# Reading a nanobody interface, substitution by substitution

The starting design is a 121-residue nanobody that sits against the helices and adjoining loops of a heavy metal transporter from Salarchaeum, possibly a single domain of it.

Target sequence: MPTTLSVSDLTCDGCEEIVHDALADVSGVESVDISREENEAVVEGDADHDRLLRAVDYAGYEGDIQE

Starting nanobody: QVQLVESGGGLVQAGGSLRLSCAASGFTDPIRILAWYRQAPGKEREWVAAILSRSGATRYADSVKGRFTISRDNAKNTVYLQMNSLKPEDTAVYYCNVVTKTSSGDFEQYWGQGTQVTVSA

A model of the two together, with the target as the first chain:
């Protein structure tokens, strides 16, 4: 089951690339799909949730894991 | 040993410009993100700008967008913050931040000691 993150402020054209690249660098991530309209990132793979949140945070976004 | 040395801070009048530098040395793990944070007296540390090491993509806090530019000299492992149209509310200690990815897949943060920027009215 994929991990969905809510990510704040995904309204700019460059934001999608930044969040995608930050999440894709996390060990265990196989793919990342960004929805600017939903302010969500859907992550496939067996990645540690804390590492996903830290990657988003260090890139300058606020993230939260959705159940 | 890891070292981050900020420079370029100082006192400037509103509307003026400063250029901050952060020289990074001693890193054995690959650098993934370089960023600037700032902390004004009595406030929490605030993210200002970041540049992703691999893609070169940049992002800015709304409060500085259009006025500040982050850049990197790949050959020197140095990150810069060009600050234009400075306002008194930009007054803060500015911290260089580097994020590495360890061989175990963890992210590690490193901080400089900070450089003071004071913008007078």
């Amino acid at each position: 089951m994929p991990t969905t993150l809510s990510v704040s402020d995904l309204t700019c054209d460059g934001c999608e690339e930044i969040v995608h690249d930050a999440l894709a660098d996390v060990s265990g991530v196989e793919s990342v799909d960004i929805s600017r309209e939903e302010n969500e990132a859907v992550v496939e793979g067996d990645a540690d949730h804390d590492r996903l949140l830290r990657a988003v945070d260090y890139a300058g976004y606020e993230g939260d894991i959705q159940e | 040993q890891v070292q981050l040395v900020e420079s370029g801070g100082g006192l400037v009048q509103a509307g003026g410009s400063l250029r901050l530098s952060c020289a990074a040395s001693g890193f054995t793990d690959p650098i993934r993100i370089l960023a600037w944070y700032r902390q004004a007296p009595g406030k929490e540390r605030e993210w200002v700008a970041a540049i992703l090491s691999r893609s070169g993509a940049t992002r800015y806090a709304d409060s500085v967008k259009g006025r500040f530019t982050i850049s990197r000299d790949n050959a020197k492992n140095t990150v810069y913050l060009q600050m234009n149209s400075l306002k008194p509310e930009d007054t803060a200690v500015y911290y260089c931040n580097v994020v590495t990815k360890t061989s175990s897949g963890d992210f590690e943060q490193y901080w400089g000691q900070g450089t003071q920027v004071t913008v007078s009215a």

All structures and binding effects here are computed, and none is measured in a laboratory. Numbering runs sequentially along each chain, without an antibody scheme, and residues belong to the nanobody unless marked as the target's.

Arg32 in CDR1 and Arg54 in CDR2 form salt bridges with target Asp25. Leu52, Ala57 and Arg59 in CDR2 cover target Ile18, while Ile33 joins CDR3's Val99, Phe107 and Gln109 around target Tyr58. Each candidate is made from the best design so far, called the template.

## 1. p.Arg32Lys/p.Asp106Gly/p.Gln109Asn

Is p.Arg32Lys/p.Asp106Gly/p.Gln109Asn expected to enhance or reduce affinity? It is expected to reduce it, so the template stays. Arg32 and Asp106 pair with target Asp25 and Arg51 respectively, and Gln109 rests on target Tyr58. The candidate cannot be placed reliably, so disrupted charge pairing is only a possible cause.

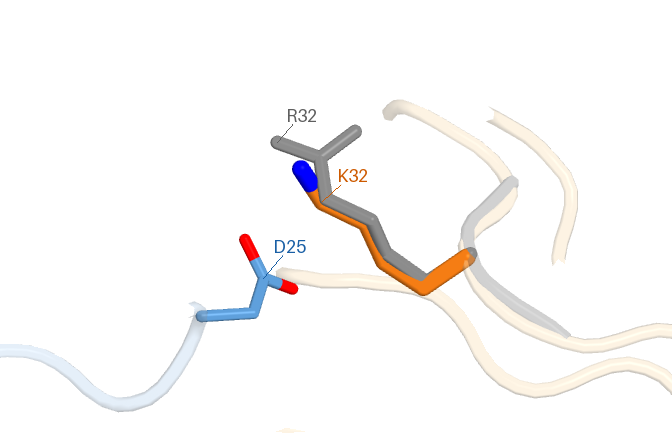
p.Arg32Lys laid onto the template's pose near target Asp25, with the old side chain gray, the new one orange and the target blue. Each close-up shows one of several predicted models, with close polar atoms joined by dashes; a bond that most other predictions lack is treated as absent in the text.

## 2. p.Arg32Asn/p.Ile33Gln

Does p.Arg32Asn/p.Ile33Gln weaken binding? Yes, it is predicted to, and it is dropped. No dependable pose emerges. Neutral asparagine cannot reproduce the salt bridge to target Asp25, and polar glutamine may suit the ring of target Tyr58 less than isoleucine does.

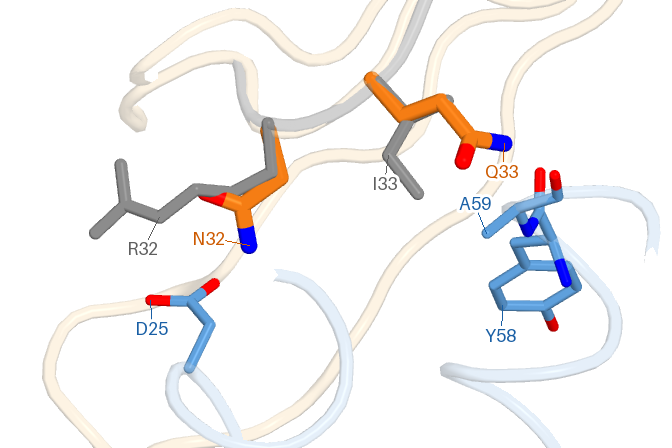
p.Arg32Asn/p.Ile33Gln laid onto the template's pose, with target Asp25, Tyr58 and Ala59.

## 3. p.Thr58Ala/p.Phe107Tyr

What is the expected outcome of p.Thr58Ala/p.Phe107Tyr? Probably improved binding, and this candidate becomes the template. Tyr107 keeps a ring against target Val26 and Tyr58, gives up target Ala55, and adds hydrogen bonds to the side chain and backbone of target Asp25. Position 58 only grazes target Ile18 before and after.

Elsewhere, target Asp9 gains a salbridge partner in Arg59 but also a like-charged neighbor in Asp62. Tyrosine's hydroxyl is a plausible source of the gain, though the substitutions are not tested separately.

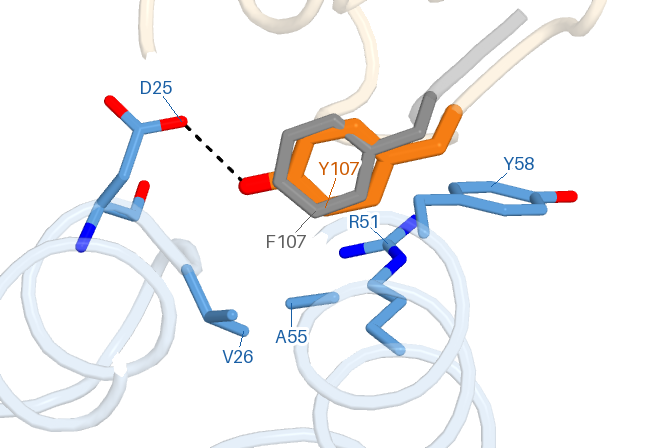
p.Phe107Tyr among target Asp25, Val26, Ala55 and Tyr58.

## 4. p.Ile33Val/p.Leu52Ser

What is the call on p.Ile33Val/p.Leu52Ser: keep, cut or indifferent? Cut; predicted binding worsens greatly. Ile33 lies against target Tyr58, and Leu52 against target Ile18 and Asp21. Smaller side chains may leave these surfaces poorly covered, but there is no trustworthy pose to check.

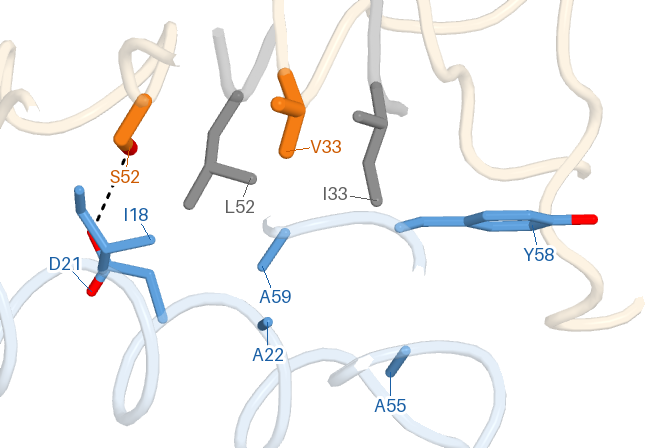
p.Ile33Val/p.Leu52Ser with target Ile18, Asp21 and Tyr58.

## 5. p.Ser55Lys/p.Val99Ile/p.Gly105Met

Should p.Ser55Lys/p.Val99Ile/p.Gly105Met raise or lower affinity? It is expected to lower it sharply, and the template stands. Ser55 hydrogen-bonds to target Asp21, Val99 touches target Tyr58, and the backbone of Gly105 bonds to target Arg51. Every replacement is larger, which suggests crowding, although the new arrangement is uncertain.

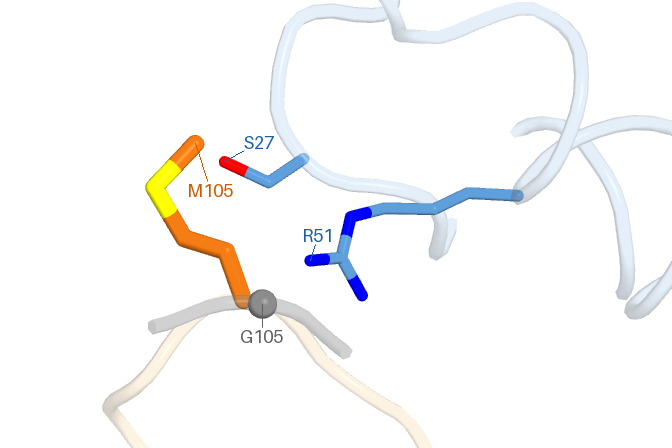
p.Gly105Met near target Ser27 and Arg51.

## 6. p.Gly105Lys

Does p.Gly105Lys weaken binding? Yes, the predicted loss is large, and the substitution is discarded. No reliable pose shows why. Glycine may allow CDR3 the bend that presents its backbone to target Arg51, and lysine could also repel that arginine.

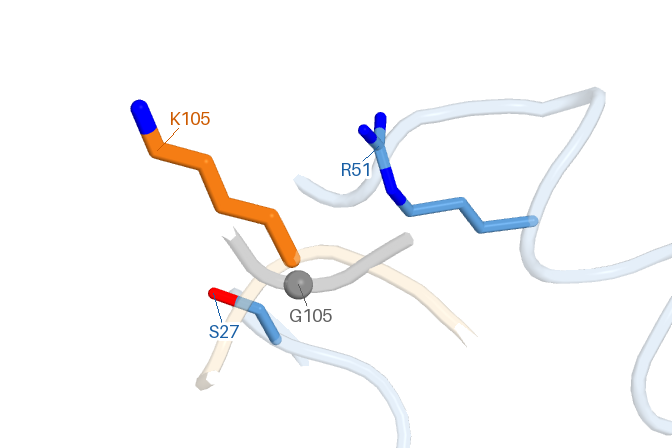
p.Gly105Lys near target Ser27 and Arg51.

## 7. p.Arg59Thr

What should we expect from p.Arg59Thr? Binding is predicted to improve, making this the new template. Threonine gives up arginine's salt bridge to target Asp9 and its hydrogen bond to the backbone of target Gly60. It still touches and hydrogen-bonds to target Tyr61, and it picks up contact with target Ile18. A compact side chain with both methyl and hydroxyl groups may fit this partly hydrophobic spot better than a long, flexible one.

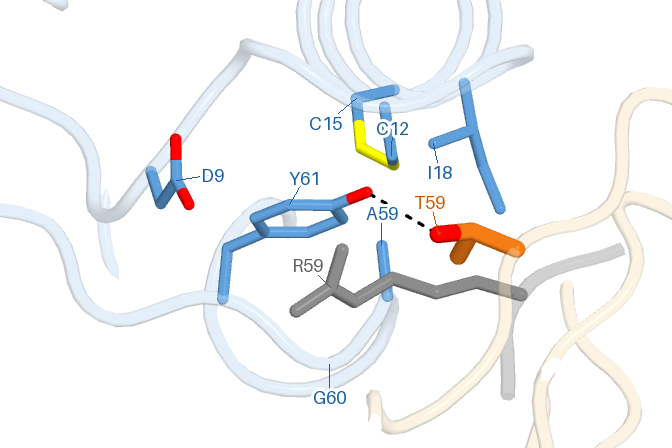
p.Arg59Thr with target Asp9, Ile18, Gly60 and Tyr61.

## 8. p.Arg32Thr

Is p.Arg32Thr one to keep, cut or shrug at? Cut; modelled binding worsens. Threonine hardly reaches target Asp25, and Lys101 forms a salt bridge there instead while losing its hydrogen bond to target Ser27. Tyr107 also loses its hydrogen bond to target Asp25 and its contact with target Val26. Arg32 thus appears to help organize its neighbors.

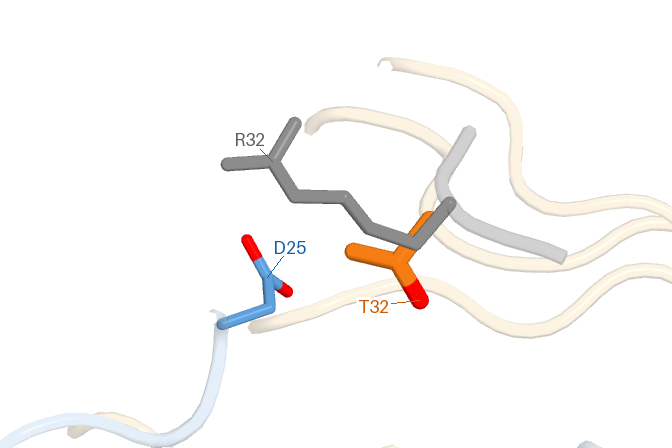
p.Arg32Thr beside target Asp25.

## 9. p.Ala50Gly/p.Leu52Tyr/p.Tyr107Ser

Is p.Ala50Gly/p.Leu52Tyr/p.Tyr107Ser likely to enhance or reduce affinity? A steep reduction is expected, so nothing carries forward. In the template, Ala50 meets target Ala59, Leu52 fits against target Ile18, Asp21 and Ala22, and Tyr107 covers target Val26 and Tyr58. The candidate's placement is unresolved, but gaps at 50 and 107 or extra bulk at 52 could each contribute.

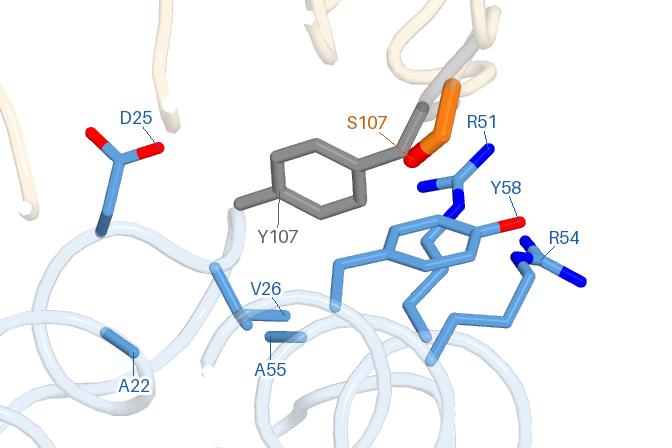
p.Tyr107Ser laid onto the template's pose, with target Asp25, Val26 and Tyr58.

## 10. p.Ala58Leu/p.Val99Thr

Does p.Ala58Leu/p.Val99Thr weaken binding? Yes, severely in the prediction, and the template holds. Threonine resembles valine in shape but would put a hydroxyl against target Tyr58. Leucine adds bulk where Ala58 merely brushes target Gly14 and Ile18. With paired substitutions and no firm pose, neither can be singled out.

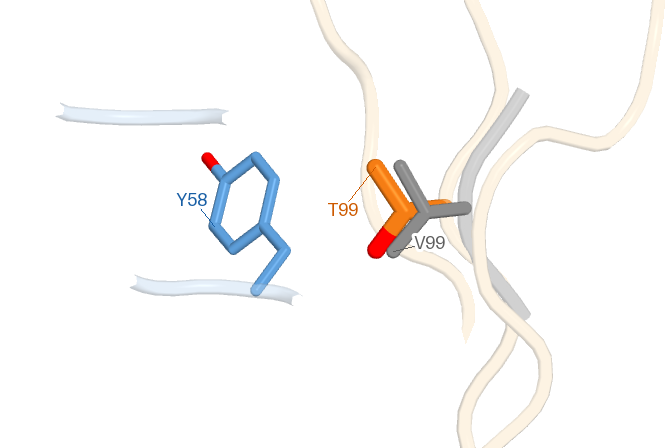
p.Val99Thr laid onto the template's pose beside target Tyr58.

## 11. p.Thr59Gly/p.Tyr107Ile/p.Gln109Ile

What is the expected outcome of p.Thr59Gly/p.Tyr107Ile/p.Gln109Ile? Probably much diminished binding, so it is set aside. The substitutions remove the hydroxyls of Thr59 and Tyr107, residues that bond to target Tyr61 and Asp25 respectively, and reshape the surface facing target Tyr58. Those losses may explain the result, though the complex is too uncertain to inspect.

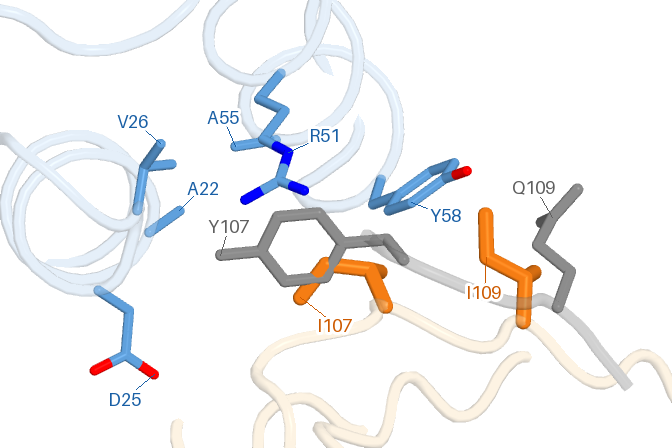
p.Tyr107Ile/p.Gln109Ile with target Asp25, Val26 and Tyr58.

## 12. p.Arg32Lys/p.Ala58Tyr

Keep, cut or indifferent for p.Arg32Lys/p.Ala58Tyr? Cut; computed binding is far worse. Lysine changes the charged group offered to target Asp25, while tyrosine puts a large ring at the interface's edge, near target Gly14 and Ile18. Either could disturb the fit, and no credible pose distinguishes them.

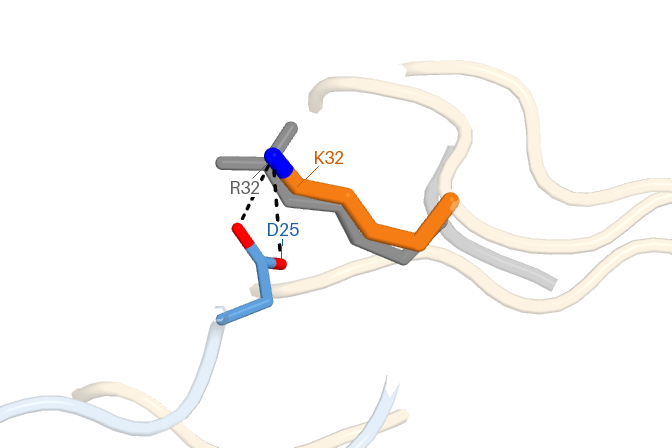
p.Arg32Lys beside target Asp25.

## 13. p.Leu52Met

Is p.Leu52Met expected to enhance or reduce affinity? It is expected to do neither, so Leu52 stays. Methionine touches target Ile18, Asp21 and Ala22 just as leucine does, and Ile33 gains contact with target Ala59. The position seems to tolerate another hydrophobic side chain of similar size.

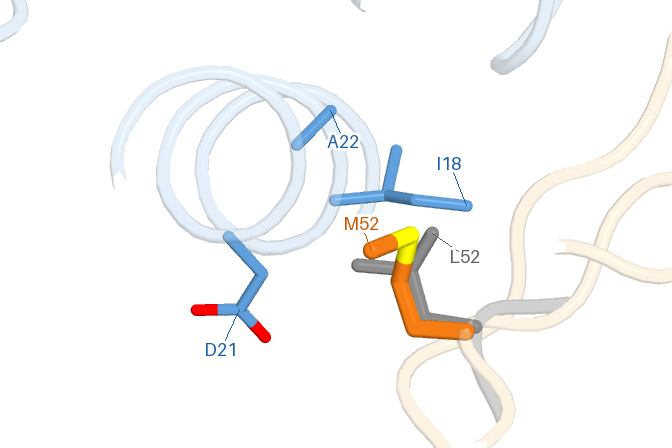
p.Leu52Met with target Ile18, Asp21 and Ala22.

## 14. p.Arg32Lys

Does p.Arg32Lys alone weaken binding? Yes, it is predicted to weaken it greatly, and arginine is retained. Lysine preserves the contact and salt bridge with target Asp25, but the nanobody's Arg54 loses its own bridge to that aspartate. Arginine's broad guanidinium group may support a geometry that charge alone cannot. The contacts do not fully explain why lysine costs more than threonine.

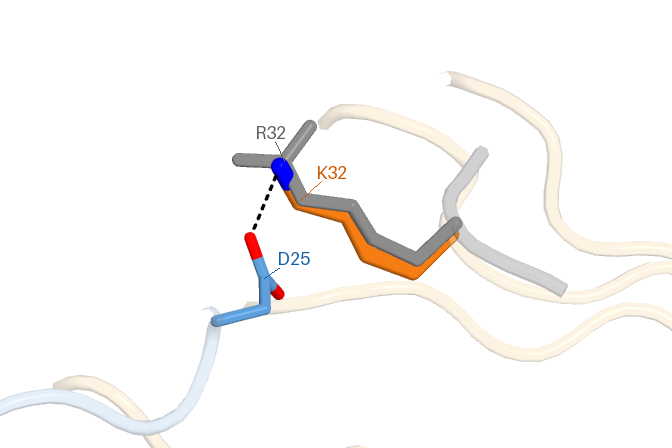
p.Arg32Lys with target Asp25.

## 15. p.Ile33Met/p.Asp106Glu

What does p.Ile33Met/p.Asp106Glu do to predicted binding? It diminishes it markedly, leaving the template unchanged. Both substitutions preserve chemical character but lengthen a side chain, one facing target Tyr58 and the other paired with target Arg51. Reach and shape may matter here, although no convincing pose confirms it.

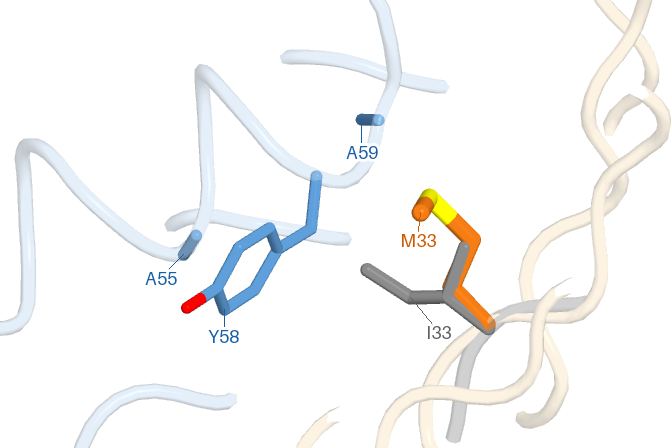
p.Ile33Met laid onto the template's pose, with target Ala55, Tyr58 and Ala59.

## 16. p.Thr59Val/p.Tyr107His

How would you call p.Thr59Val/p.Tyr107His: keep, cut or indifferent? Cut; expected binding falls a long way. Valine lacks the hydroxyl for bonding to target Tyr61, and histidine's smaller ring may not span target Asp25, Val26 and Tyr58. Both ideas rest on the template, since the candidate's pose is doubtful.

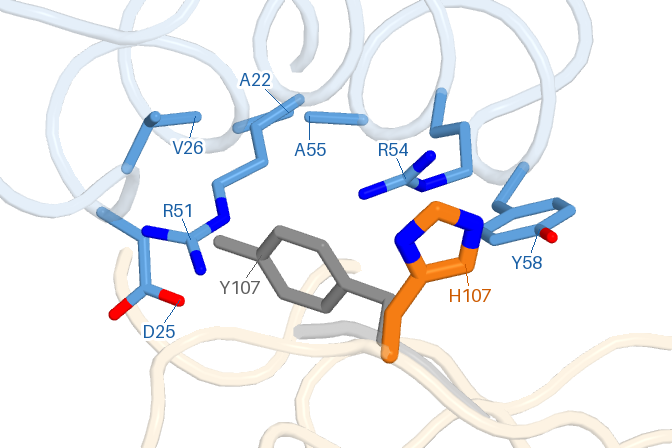
p.Tyr107His laid onto the template's pose, with target Asp25, Val26 and Tyr58.

## 17. p.Ala57Arg/p.Ala58Thr/p.Ser104Asp

Should p.Ala57Arg/p.Ala58Thr/p.Ser104Asp raise or lower affinity? It is expected to raise it, and all three substitutions enter the template. Arg57 keeps alanine's contacts with target Glu17 and Ile18 while adding salt bridges to target Glu17 and Asp21. The restored Thr58 only skims target Ile18, and Asp104 keeps serine's backbone hydrogen bond to target Arg51.

Ile33 and framework Trp47 now meet target Ala59 in place of Ala50, and Thr59 stops leaning on target Tyr61. The new charge pairing is the likeliest benefit, but its effect is not isolated.

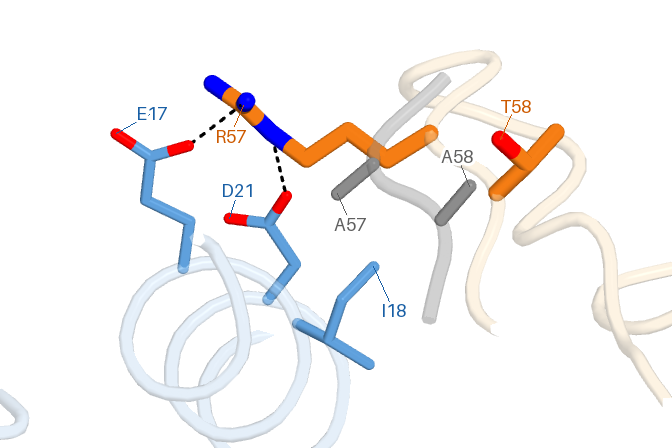
p.Ala57Arg/p.Ala58Thr with target Glu17, Ile18 and Asp21.

## 18. p.Arg57Lys/p.Tyr107Arg

Does p.Arg57Lys/p.Tyr107Arg weaken binding? Yes, by a wide predicted margin, so the template remains. Lysine may span target Glu17 and Asp21 less well. Arginine at 107 removes the ring resting on target Val26 and Tyr58 and would bring positive charge near target Arg54. Without a secure pose, these remain inferences.

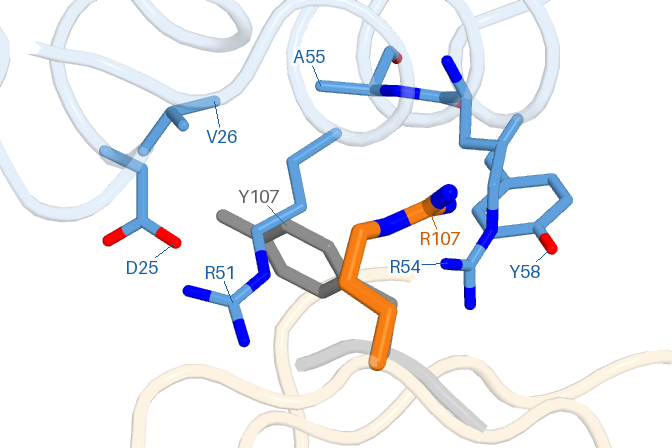
p.Tyr107Arg laid onto the template's pose, with target Asp25, Val26, Arg54 and Tyr58.

## The resulting design

Candidate 17 is the overall best, differing from the start by p.Ala57Arg/p.Arg59Thr/p.Ser104Asp/p.Phe107Tyr. It is predicted to bind far better than the starting design, with moderate confidence in the modelled interface.

Final nanobody: QVQLVESGGGLVQAGGSLRLSCAASGFTDPIRILAWYRQAPGKEREWVAAILSRSGRTTYADSVKGRFTISRDNAKNTVYLQMNSLKPEDTAVYYCNVVTKTSDGDYEQYWGQGTQVTVSA

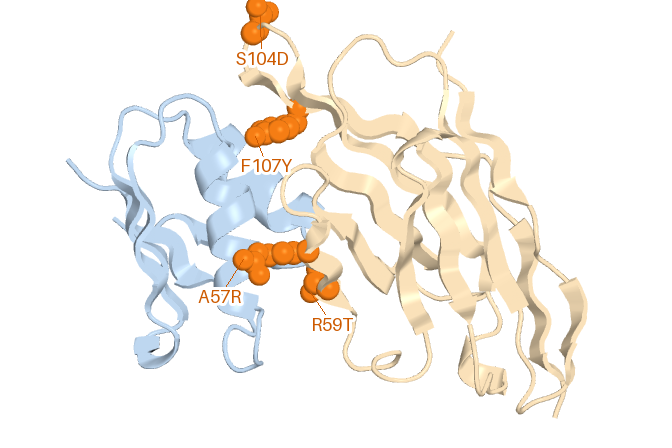
The whole final complex, with the target pale blue, the nanobody pale orange and the side chains that differ from the start as orange spheres.

## What this target wants from a binder

The predictions favor arginines along the target's acidic helix: Arg32 and Arg54 at target Asp25, and Arg57 at target Glu17 and Asp21. They favor hydrophobic cover alongside, with leucine or methionine at 52 over target Ile18, and Ile33 and Val99 against target Tyr58.

Where polar and nonpolar surfaces meet, the preferred designs use side chains that both pack and hydrogen-bond: Tyr107 among target Asp25, Val26 and Tyr58, Gln109 at target Tyr58, and Thr59 between target Ile18 and Tyr61. Facing the basic target Arg51 and Arg54, they carry the acidic stretch Asp104, Gly105 and Asp106.

The clearest things to avoid are lysine or threonine at 32 and lysine at 105, each predicted to weaken binding on its own. Replacing Ile33, Val99, Asp106 or Tyr107, or greatly resizing Leu52, also looks risky, though that evidence comes from combined substitutions.